# A nanobody against a DUF6916 protein

The target was a DUF6916 family protein from Nocardioides aromaticivorans, or possibly one domain of it. Its binding site lay across several strands and neighbouring loops, mixing hydrophobic and charged side chains.

Target sequence: MQWLTHDDFAGRIGETFTVATADGGRVALVLVEATLGPDLGGPGPDGATRHQFALVLDGPDGLGQAVRRVEHGDLGTIDLFLVPIGHGRYEAAFG

Starting nanobody: QVQLQESGGGLVQPGGSLRLSCAASGRIGSVNYTSWFRQAPGKEREFVATANWVFGRTFYADSVQGRFTVSRDNAKNTVYLQMNSLKPEDTAVYYCAITAIIGYNEVYSYWGQGTQVTVSS

Predicted structure:
Amino acid sequence: MQWLTHDDFAGRIGETFTVATADGGRVALVLVEATLGPDLGGPGPDGATRHQFALVLDGPDGLGQAVRRVEHGDLGTIDLFLVPIGHGRYEAAFG
Amino acid sequence: QVQLQESGGGLVQPGGSLRLSCAASGRIGSVNYTSWFRQAPGKEREFVATANWVFGRTFYADSVQGRFTVSRDNAKNTVYLQMNSLKPEDTAVYYCAITAIIGYNEVYSYWGQGTQVTVSS
């Protein structure tokens, strides 16, 4: 379980995140947005806080809304709740 | 624990309108997605719509785009699905779901019991 912040993603626009699919395949999604939310989110480790943020990733259509295991070369393995927002775009929000 | 209660279903003629409500009780993380799904007899549950109120995102299945609209009443902790220009193929049990992201990115999903919508002459 990783404590991630907007800063972990802001410099990574254009980088690839790989999602394993249920059929054993892999889908590449590209990070296209990382956006700060209006407020601080919930407490993290040792009482730390972070701003709310959301990511938008781009790739093939057809992934349904689900928690998905996502791999990135530097960030490792991350669980994201990916929500399709149309046209091959997916959002993951952090509170 | 969060509990969801749908209401507002019923029988309506083709071309008519209904508004479904999803009332939530309990504590929900501020960042969440509210979704509507539906299931017709003998079919798999299908996605209808989703919204994130913090980031202002909404997304609709192609089959309902332009006819259905999600909205929220913050004071009542209630989400609505406005269904216009209803067709017989919209007949289904409609479920609301809330997925909250809290703590160390922990994800919790909550589902309502469903409300029946029947579109028939």

Every structure and outcome here came from computational prediction, so real binding may differ. Numbering runs sequentially along each chain, without an antibody scheme. All mutations were in the nanobody, and each variant was built from and compared with the best design so far.

## CDR1 and CDR2 on the strands

We began with tyrosine 33 to leucine. This CDR1 tyrosine lay against the target's Phe81, Val83 and Ala93, and hydrogen-bonded to Glu91 and the Ala93 backbone. The variant underperformed in silico. Leucine still reached Phe81 and Val83 but could make neither hydrogen bond, suggesting that hydrophobic packing alone was insufficient.

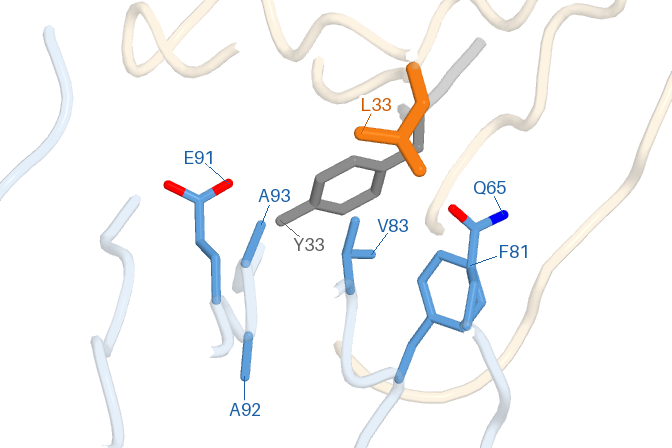
Tyrosine 33 to leucine, with the old side chain gray, the new one orange, and target residues including Phe81, Val83 and Glu91 blue. Only one of the repeated predictions is pictured each time, with dashes for its possible hydrogen bonds; the text counts only contacts that most of the models share.

Next came tyrosine 33 to asparagine with valine 31 to isoleucine. The valine touched the target's Gln52, Ala93, Phe94 and Gly95. This was a poorer predicted binder. Isoleucine found no stable partner and asparagine kept only Val83, so CDR1 had probably lost too much of its hold.

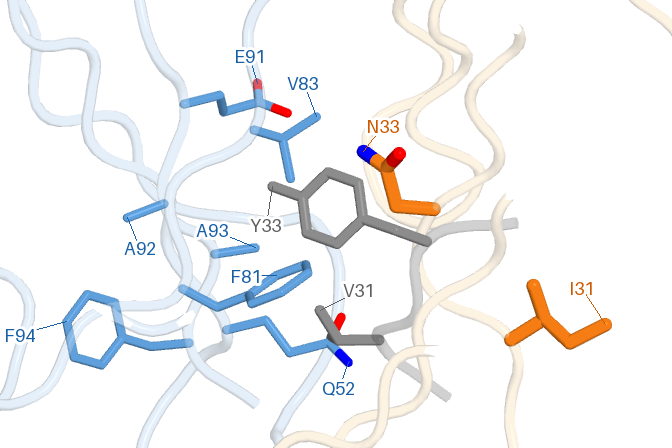
Tyrosine 33 to asparagine and valine 31 to isoleucine, near the target's Gln52, Val83 and Ala93.

In CDR2, phenylalanine 55 to leucine was paired with phenylalanine 59 to leucine. The first ring covered the target's Gly37, Gln52, Phe53, Ala54 and Ala93; the second covered Pro84, Ile85 and Gly86. The pair was predicted to be deleterious. Leu55 reached only the target's Thr35 and Ala54, and Leu59 only Ile85, plausibly because leucine lacks a ring's broad face.

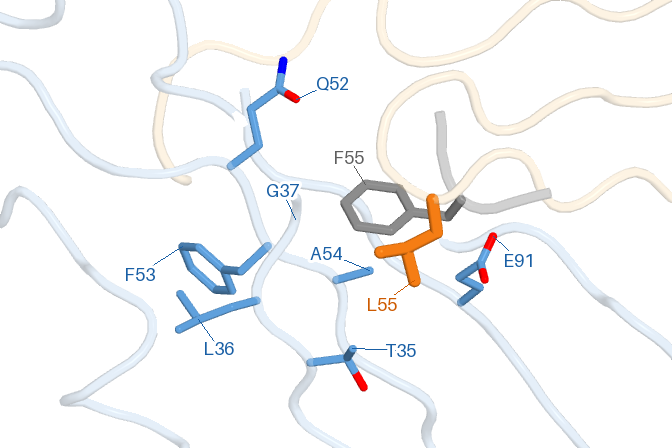
Phenylalanine 55 to leucine, near the target's Thr35, Gly37, Phe53 and Ala54.

## The CDR3 side and the edges of the site

Isoleucine 101 to valine shortened a CDR3 side chain resting on the target's Phe81. It was predicted to be neutral and was not kept. Valine instead met Phe94 and made a backbone-to-backbone hydrogen bond with Gly95, perhaps offsetting what was lost.

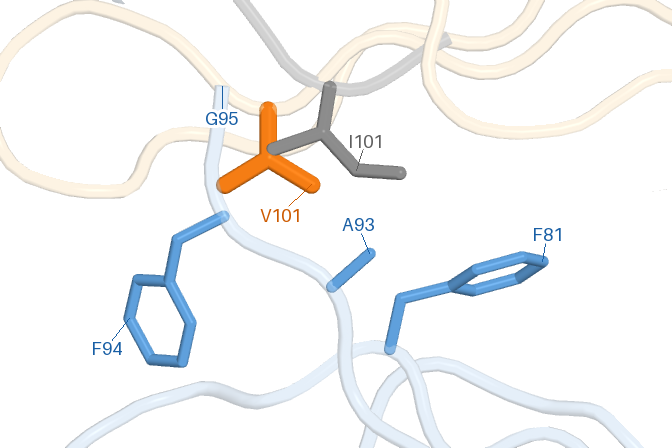
Isoleucine 101 to valine, near the target's Phe81, Phe94 and Gly95.

Then we had asparagine 105 to serine with glutamate 106 to glycine. The asparagine hydrogen-bonded to the target's Arg50 and touched Phe94, while the glutamate grazed Met1. The pair was predicted to be tolerated, without gain. Serine only brushed Met1 and glycine held no contact, so the original interactions seemed dispensable.

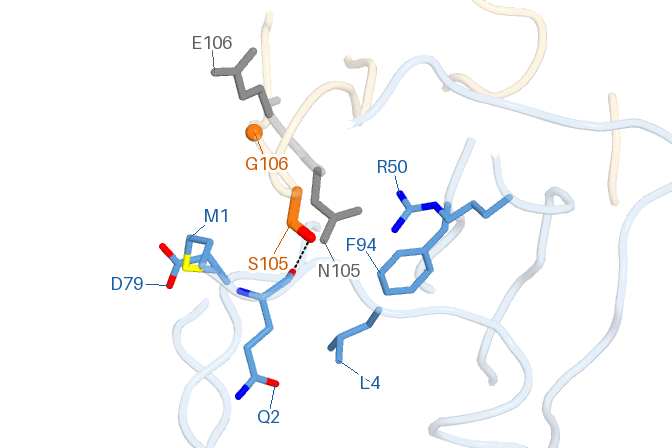
Asparagine 105 to serine and glutamate 106 to glycine, near the target's Met1, Arg50 and Phe94.

Glutamate 106 to leucine replaced that same glancing neighbour of the target's Met1. The prediction hardly moved. Leucine settled against nothing on the target, as might be expected at a peripheral position.

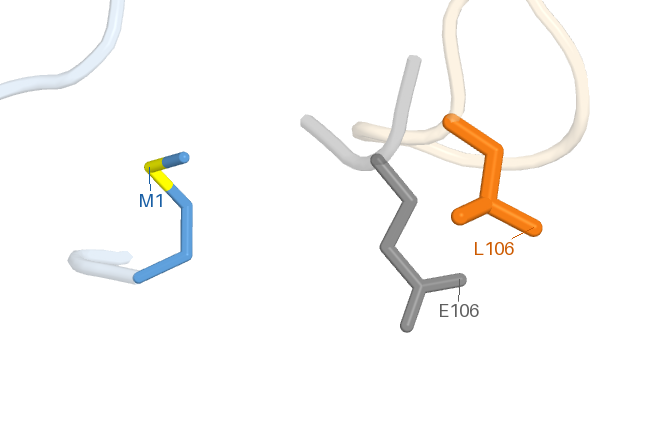
Glutamate 106 to leucine, beside the target's Met1.

Valine 31 to isoleucine returned, now with valine 54 to alanine. These valines touched the target's Gln52 and Ala93-to-Gly95 stretch, and its Pro38, respectively. The variant performed about equally in silico. Isoleucine retained Gln52 and Ala93, while alanine skimmed Pro38 and Gln52. This tolerance suggested that position 33 had caused more of the earlier double mutant's trouble.

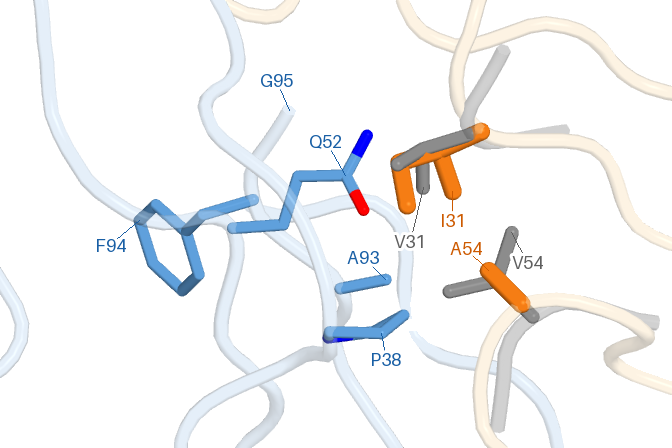
Valine 31 to isoleucine and valine 54 to alanine, near the target's Pro38, Gln52 and Ala93.

## CDR2 and its neighbouring loops

Phenylalanine 55 to alanine came with valine 107 to leucine. The ring occupied the patch around the target's Phe53 and Ala54, and the valine touched Val67 and Phe81. This was predicted to be severely damaging. No reliable binding arrangement emerged; losing the ring was a plausible cause, though the mutations were not separated.

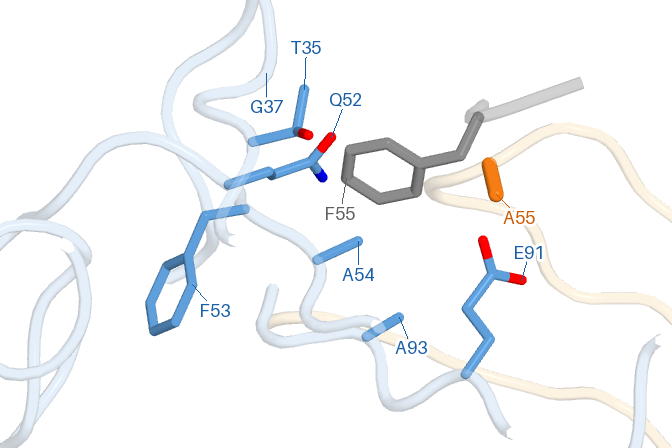
Phenylalanine 55 to alanine, near the target's Gly37, Phe53 and Ala54.

Another variant combined phenylalanine 55 to leucine with isoleucine 101 to arginine, altering that same ring and a contact with the target's Phe81. It was a far poorer predicted binder. The model could not place it with confidence. Putting a charge at a hydrophobic contact may have compounded the loss of the ring.

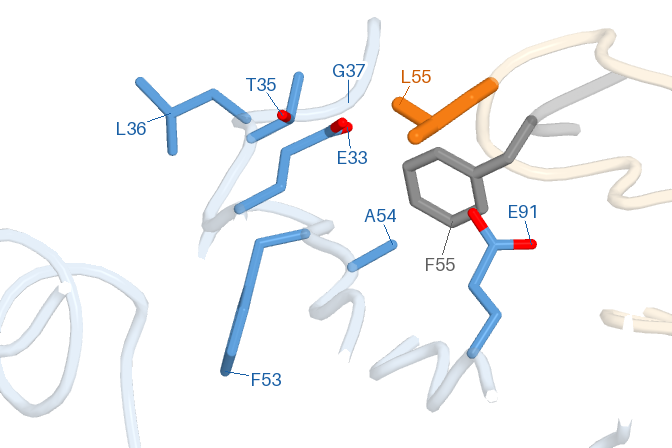
Phenylalanine 55 to leucine, near the target's Thr35, Gly37 and Ala54.

Asparagine 52 to arginine accompanied phenylalanine 59 to tyrosine. The asparagine lightly touched the target's Glu91 and Ala93, and the ring lay along Pro84 to Gly86. Together they were predicted to be deleterious. Arginine formed a salt bridge with Glu91, and tyrosine hydrogen-bonded to it while keeping Ile85. But the nanobody's Phe55 lost the target's Gln52 and Phe53, so the new bonds may have cost more in packing than they returned.

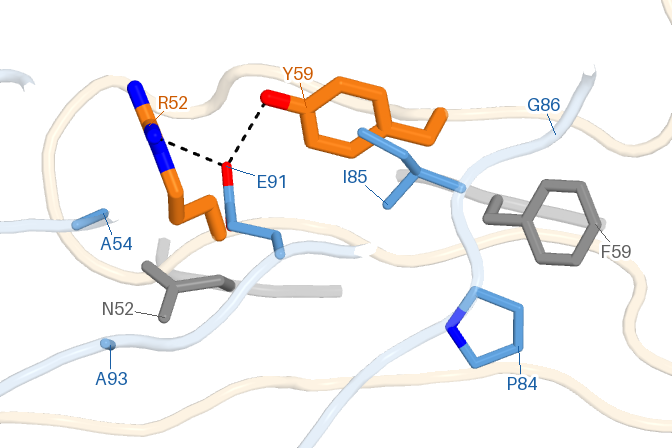
Asparagine 52 to arginine and phenylalanine 59 to tyrosine, near the target's Ile85 and Glu91.

## Around the target's Glu91

Tyrosine 33 to arginine revisited the ring that spanned the target's Phe81, Val83, Glu91 and Ala93. It underperformed the unchanged starting design in silico. Arginine kept Val83 and formed a salt bridge with Glu91, but apparently a flexible, charged chain could not substitute for a ring.

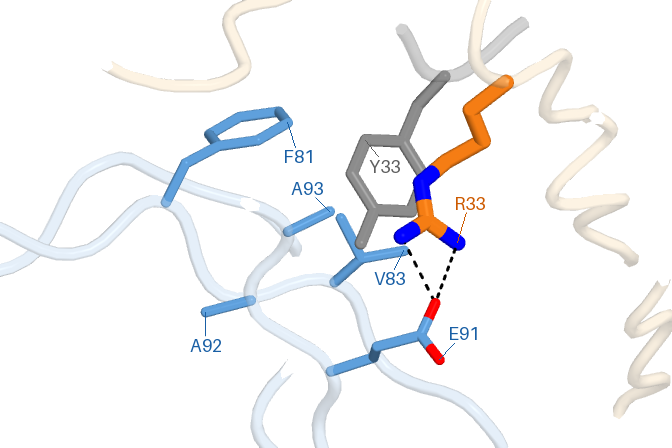
Tyrosine 33 to arginine, near the target's Phe81, Val83 and Glu91.

Tyrosine 33 to histidine altered the same contacts, alongside tyrosine 108 to serine at a CDR3 position with no lasting target partner. This variant outperformed the start in silico and became the best design so far, carrying both mutations forward. Histidine kept Val83 and the Glu91 hydrogen bond, while serine made no steady contact.

The nanobody also shifted. Its framework residues Phe37 and Phe47 met the target's Pro84, with Phe47 also reaching Ile85, and its Ser30 and Val31 left the target's Gln52. A compact, hydrogen-bonding ring may have suited this arrangement, but neither mutation was tested alone.

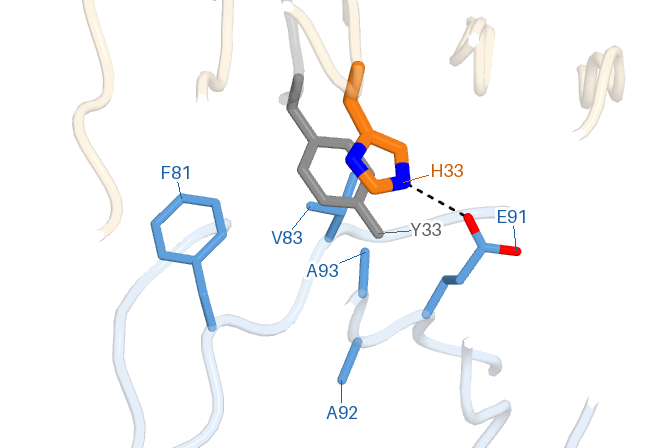
Tyrosine 33 to histidine, near the target's Val83, Glu91 and Ala93.

## Hydrophobic and polar contacts across the strands

Isoleucine 101 to threonine changed a residue that now rested on the target's Ala93. The mutation was predicted to be damaging. Threonine held no stable contact. Since the similarly sized valine had been tolerated, albeit before the shift, polarity was the likelier problem.

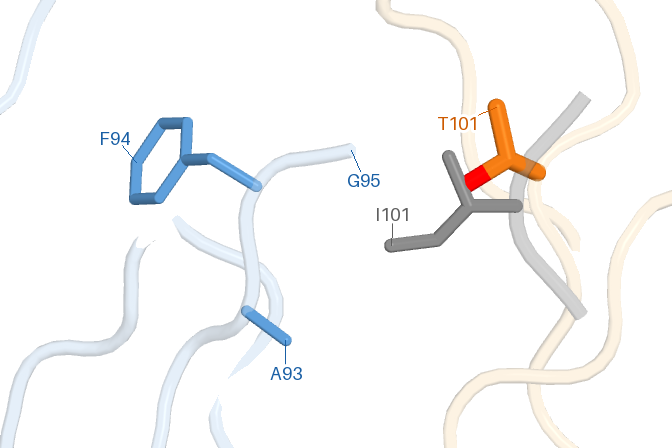
Isoleucine 101 to threonine, near the target's Ala93, Phe94 and Gly95.

Arginine 57 to tyrosine replaced the CDR2 side chain that formed salt bridges with the target's Glu33 and Glu91. The variant underperformed drastically in silico. No trustworthy complex was obtained, probably because neutral tyrosine could not balance the two acidic groups.

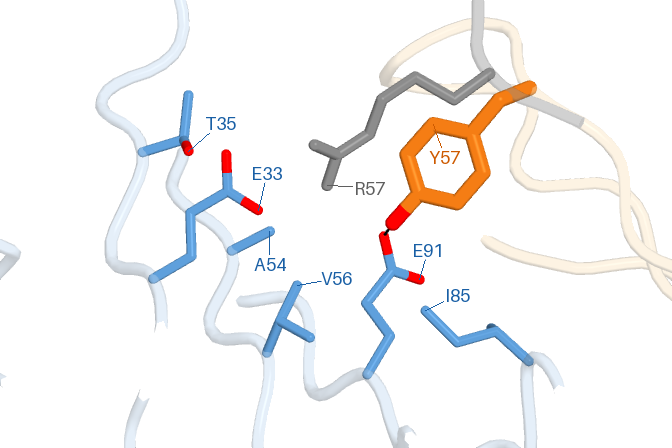
Arginine 57 to tyrosine, near the target's Glu33 and Glu91.

Serine 35 to glycine removed a CDR1 hydroxyl that hydrogen-bonded to the target's Gln65. This was predicted to be strongly deleterious. Glycine made no lasting contact. One lost bond hardly explained so large an effect, and the added backbone flexibility may also have mattered.

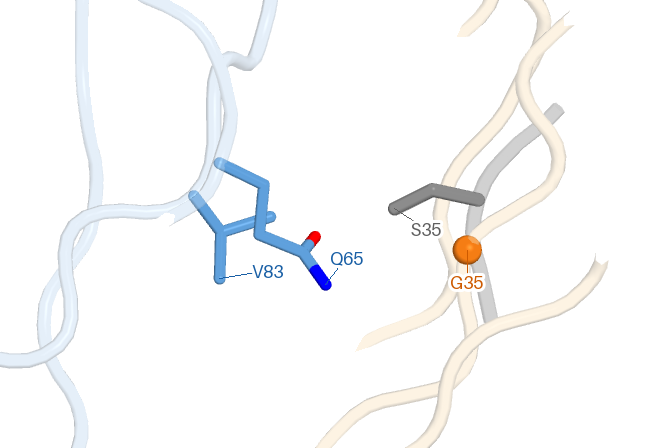
Serine 35 to glycine, near the target's Gln65 and Val83.

## The target's loops and Ile85

Tyrosine 104 to serine was paired with serine 109 to asparagine. The tyrosine packed against the target's Trp3, Gly44 and Pro45, with its backbone hydrogen-bonded to Arg50; the serine touched Phe81. The result was a poorer predicted binder. Ser104 kept Trp3 and the backbone bond but lost Gly44 and Pro45, while Asn109 kept Phe81 and bonded to Gln65. The missing ring was the likelier cause, though it was not isolated.

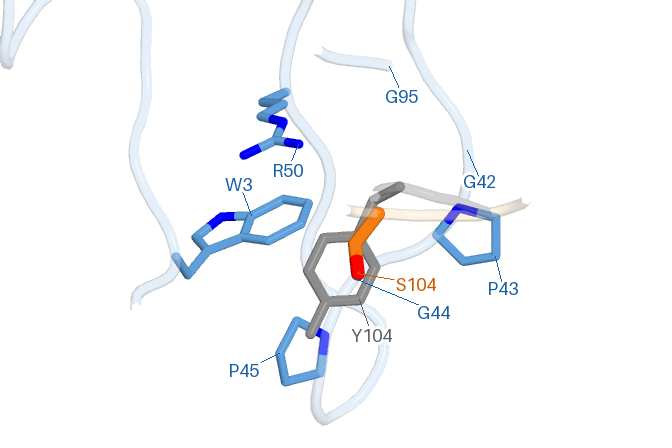
Tyrosine 104 to serine, near the target's Trp3, Gly44, Pro45 and Arg50.

Asparagine 105 to aspartate changed a residue touching the target's Met1 and hydrogen-bonding to Arg50. It was predicted to be neutral and was left behind. Aspartate only grazed Met1 and formed no salt bridge with Arg50, again suggesting that this position contributed little.

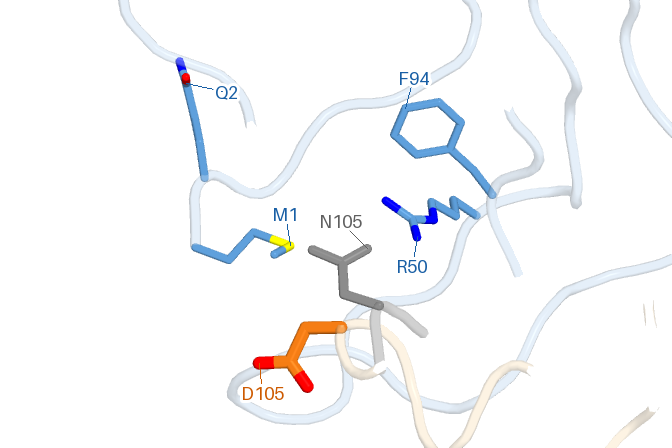
Asparagine 105 to aspartate, near the target's Met1 and Arg50.

Phenylalanine 59 to tryptophan enlarged a ring that by now touched only the target's Ile85. This was predicted to be advantageous, and it joined the best design so far. Tryptophan kept Ile85 and also packed against Glu91, its wider face presumably covering more of the surface.

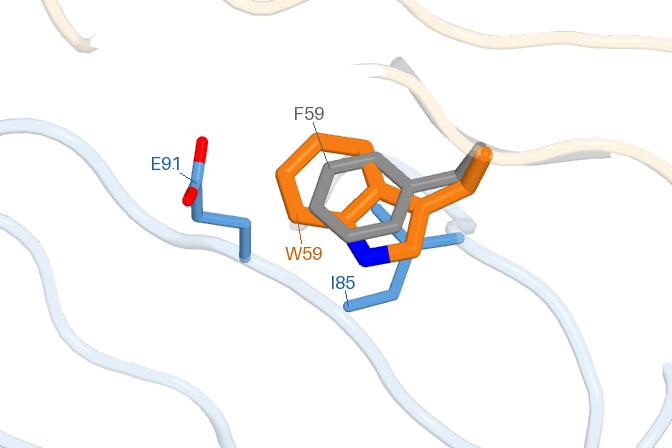
Phenylalanine 59 to tryptophan, beside the target's Ile85 and Glu91.

Tyrosine 104 to phenylalanine removed the hydroxyl from the ring against the target's Trp3, Gly44 and Pro45. The mutation was predicted to be tolerated but brought no gain, so tyrosine stayed. All those contacts and the backbone bond to Arg50 survived, implying that the hydroxyl was unnecessary.

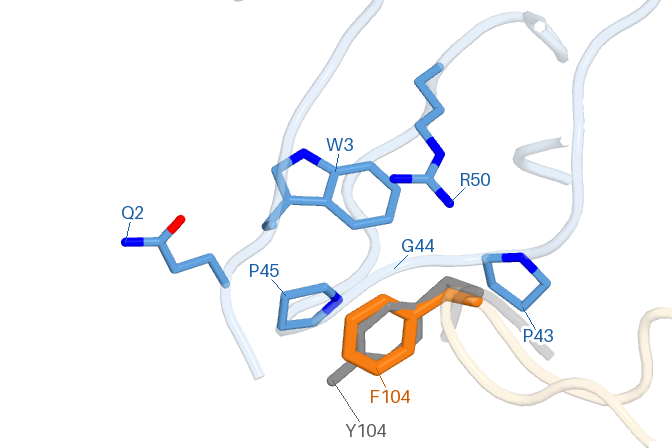
Tyrosine 104 to phenylalanine, near the target's Trp3, Gly44, Pro45 and Arg50.

## What the target wants

The best design overall carried tyrosine 33 to histidine, phenylalanine 59 to tryptophan and tyrosine 108 to serine. It was a far better predicted binder than the start, although confidence in its modelled interface was only moderate.

Final nanobody: QVQLQESGGGLVQPGGSLRLSCAASGRIGSVNHTSWFRQAPGKEREFVATANWVFGRTWYADSVQGRFTVSRDNAKNTVYLQMNSLKPEDTAVYYCAITAIIGYNEVSSYWGQGTQVTVSS

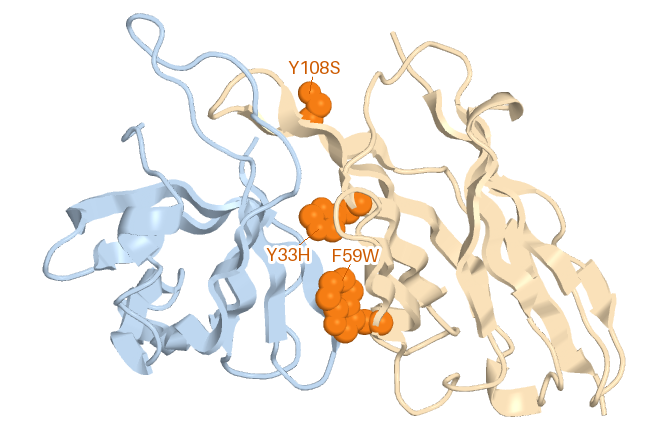
The final complex, with the target pale blue, the nanobody pale orange and side chains that differ from the start as orange spheres.

The predictions favored a nanobody that laid rings across this site and held them with a few polar contacts. They favored a hydrogen-bonding ring at position 33, by the target's Val83 and Glu91, and tryptophan at 59, over Ile85. Phenylalanine at 55 and an aromatic at 104 also appeared important, though those rings were only ever removed alongside other mutations. Arginine at 57 suited the target's Glu33 and Glu91, serine at 35 suited Gln65, and position 101 preferred a branched hydrophobic side chain.

Positions 105 and 106 were permissive, as 31 and 54 seemed to be for modest changes. The predictions argued against replacing the interface rings with non-aromatic side chains, making position 101 polar, removing Arg57 or Ser35, or adding arginines near the target's Glu91 at the expense of packing.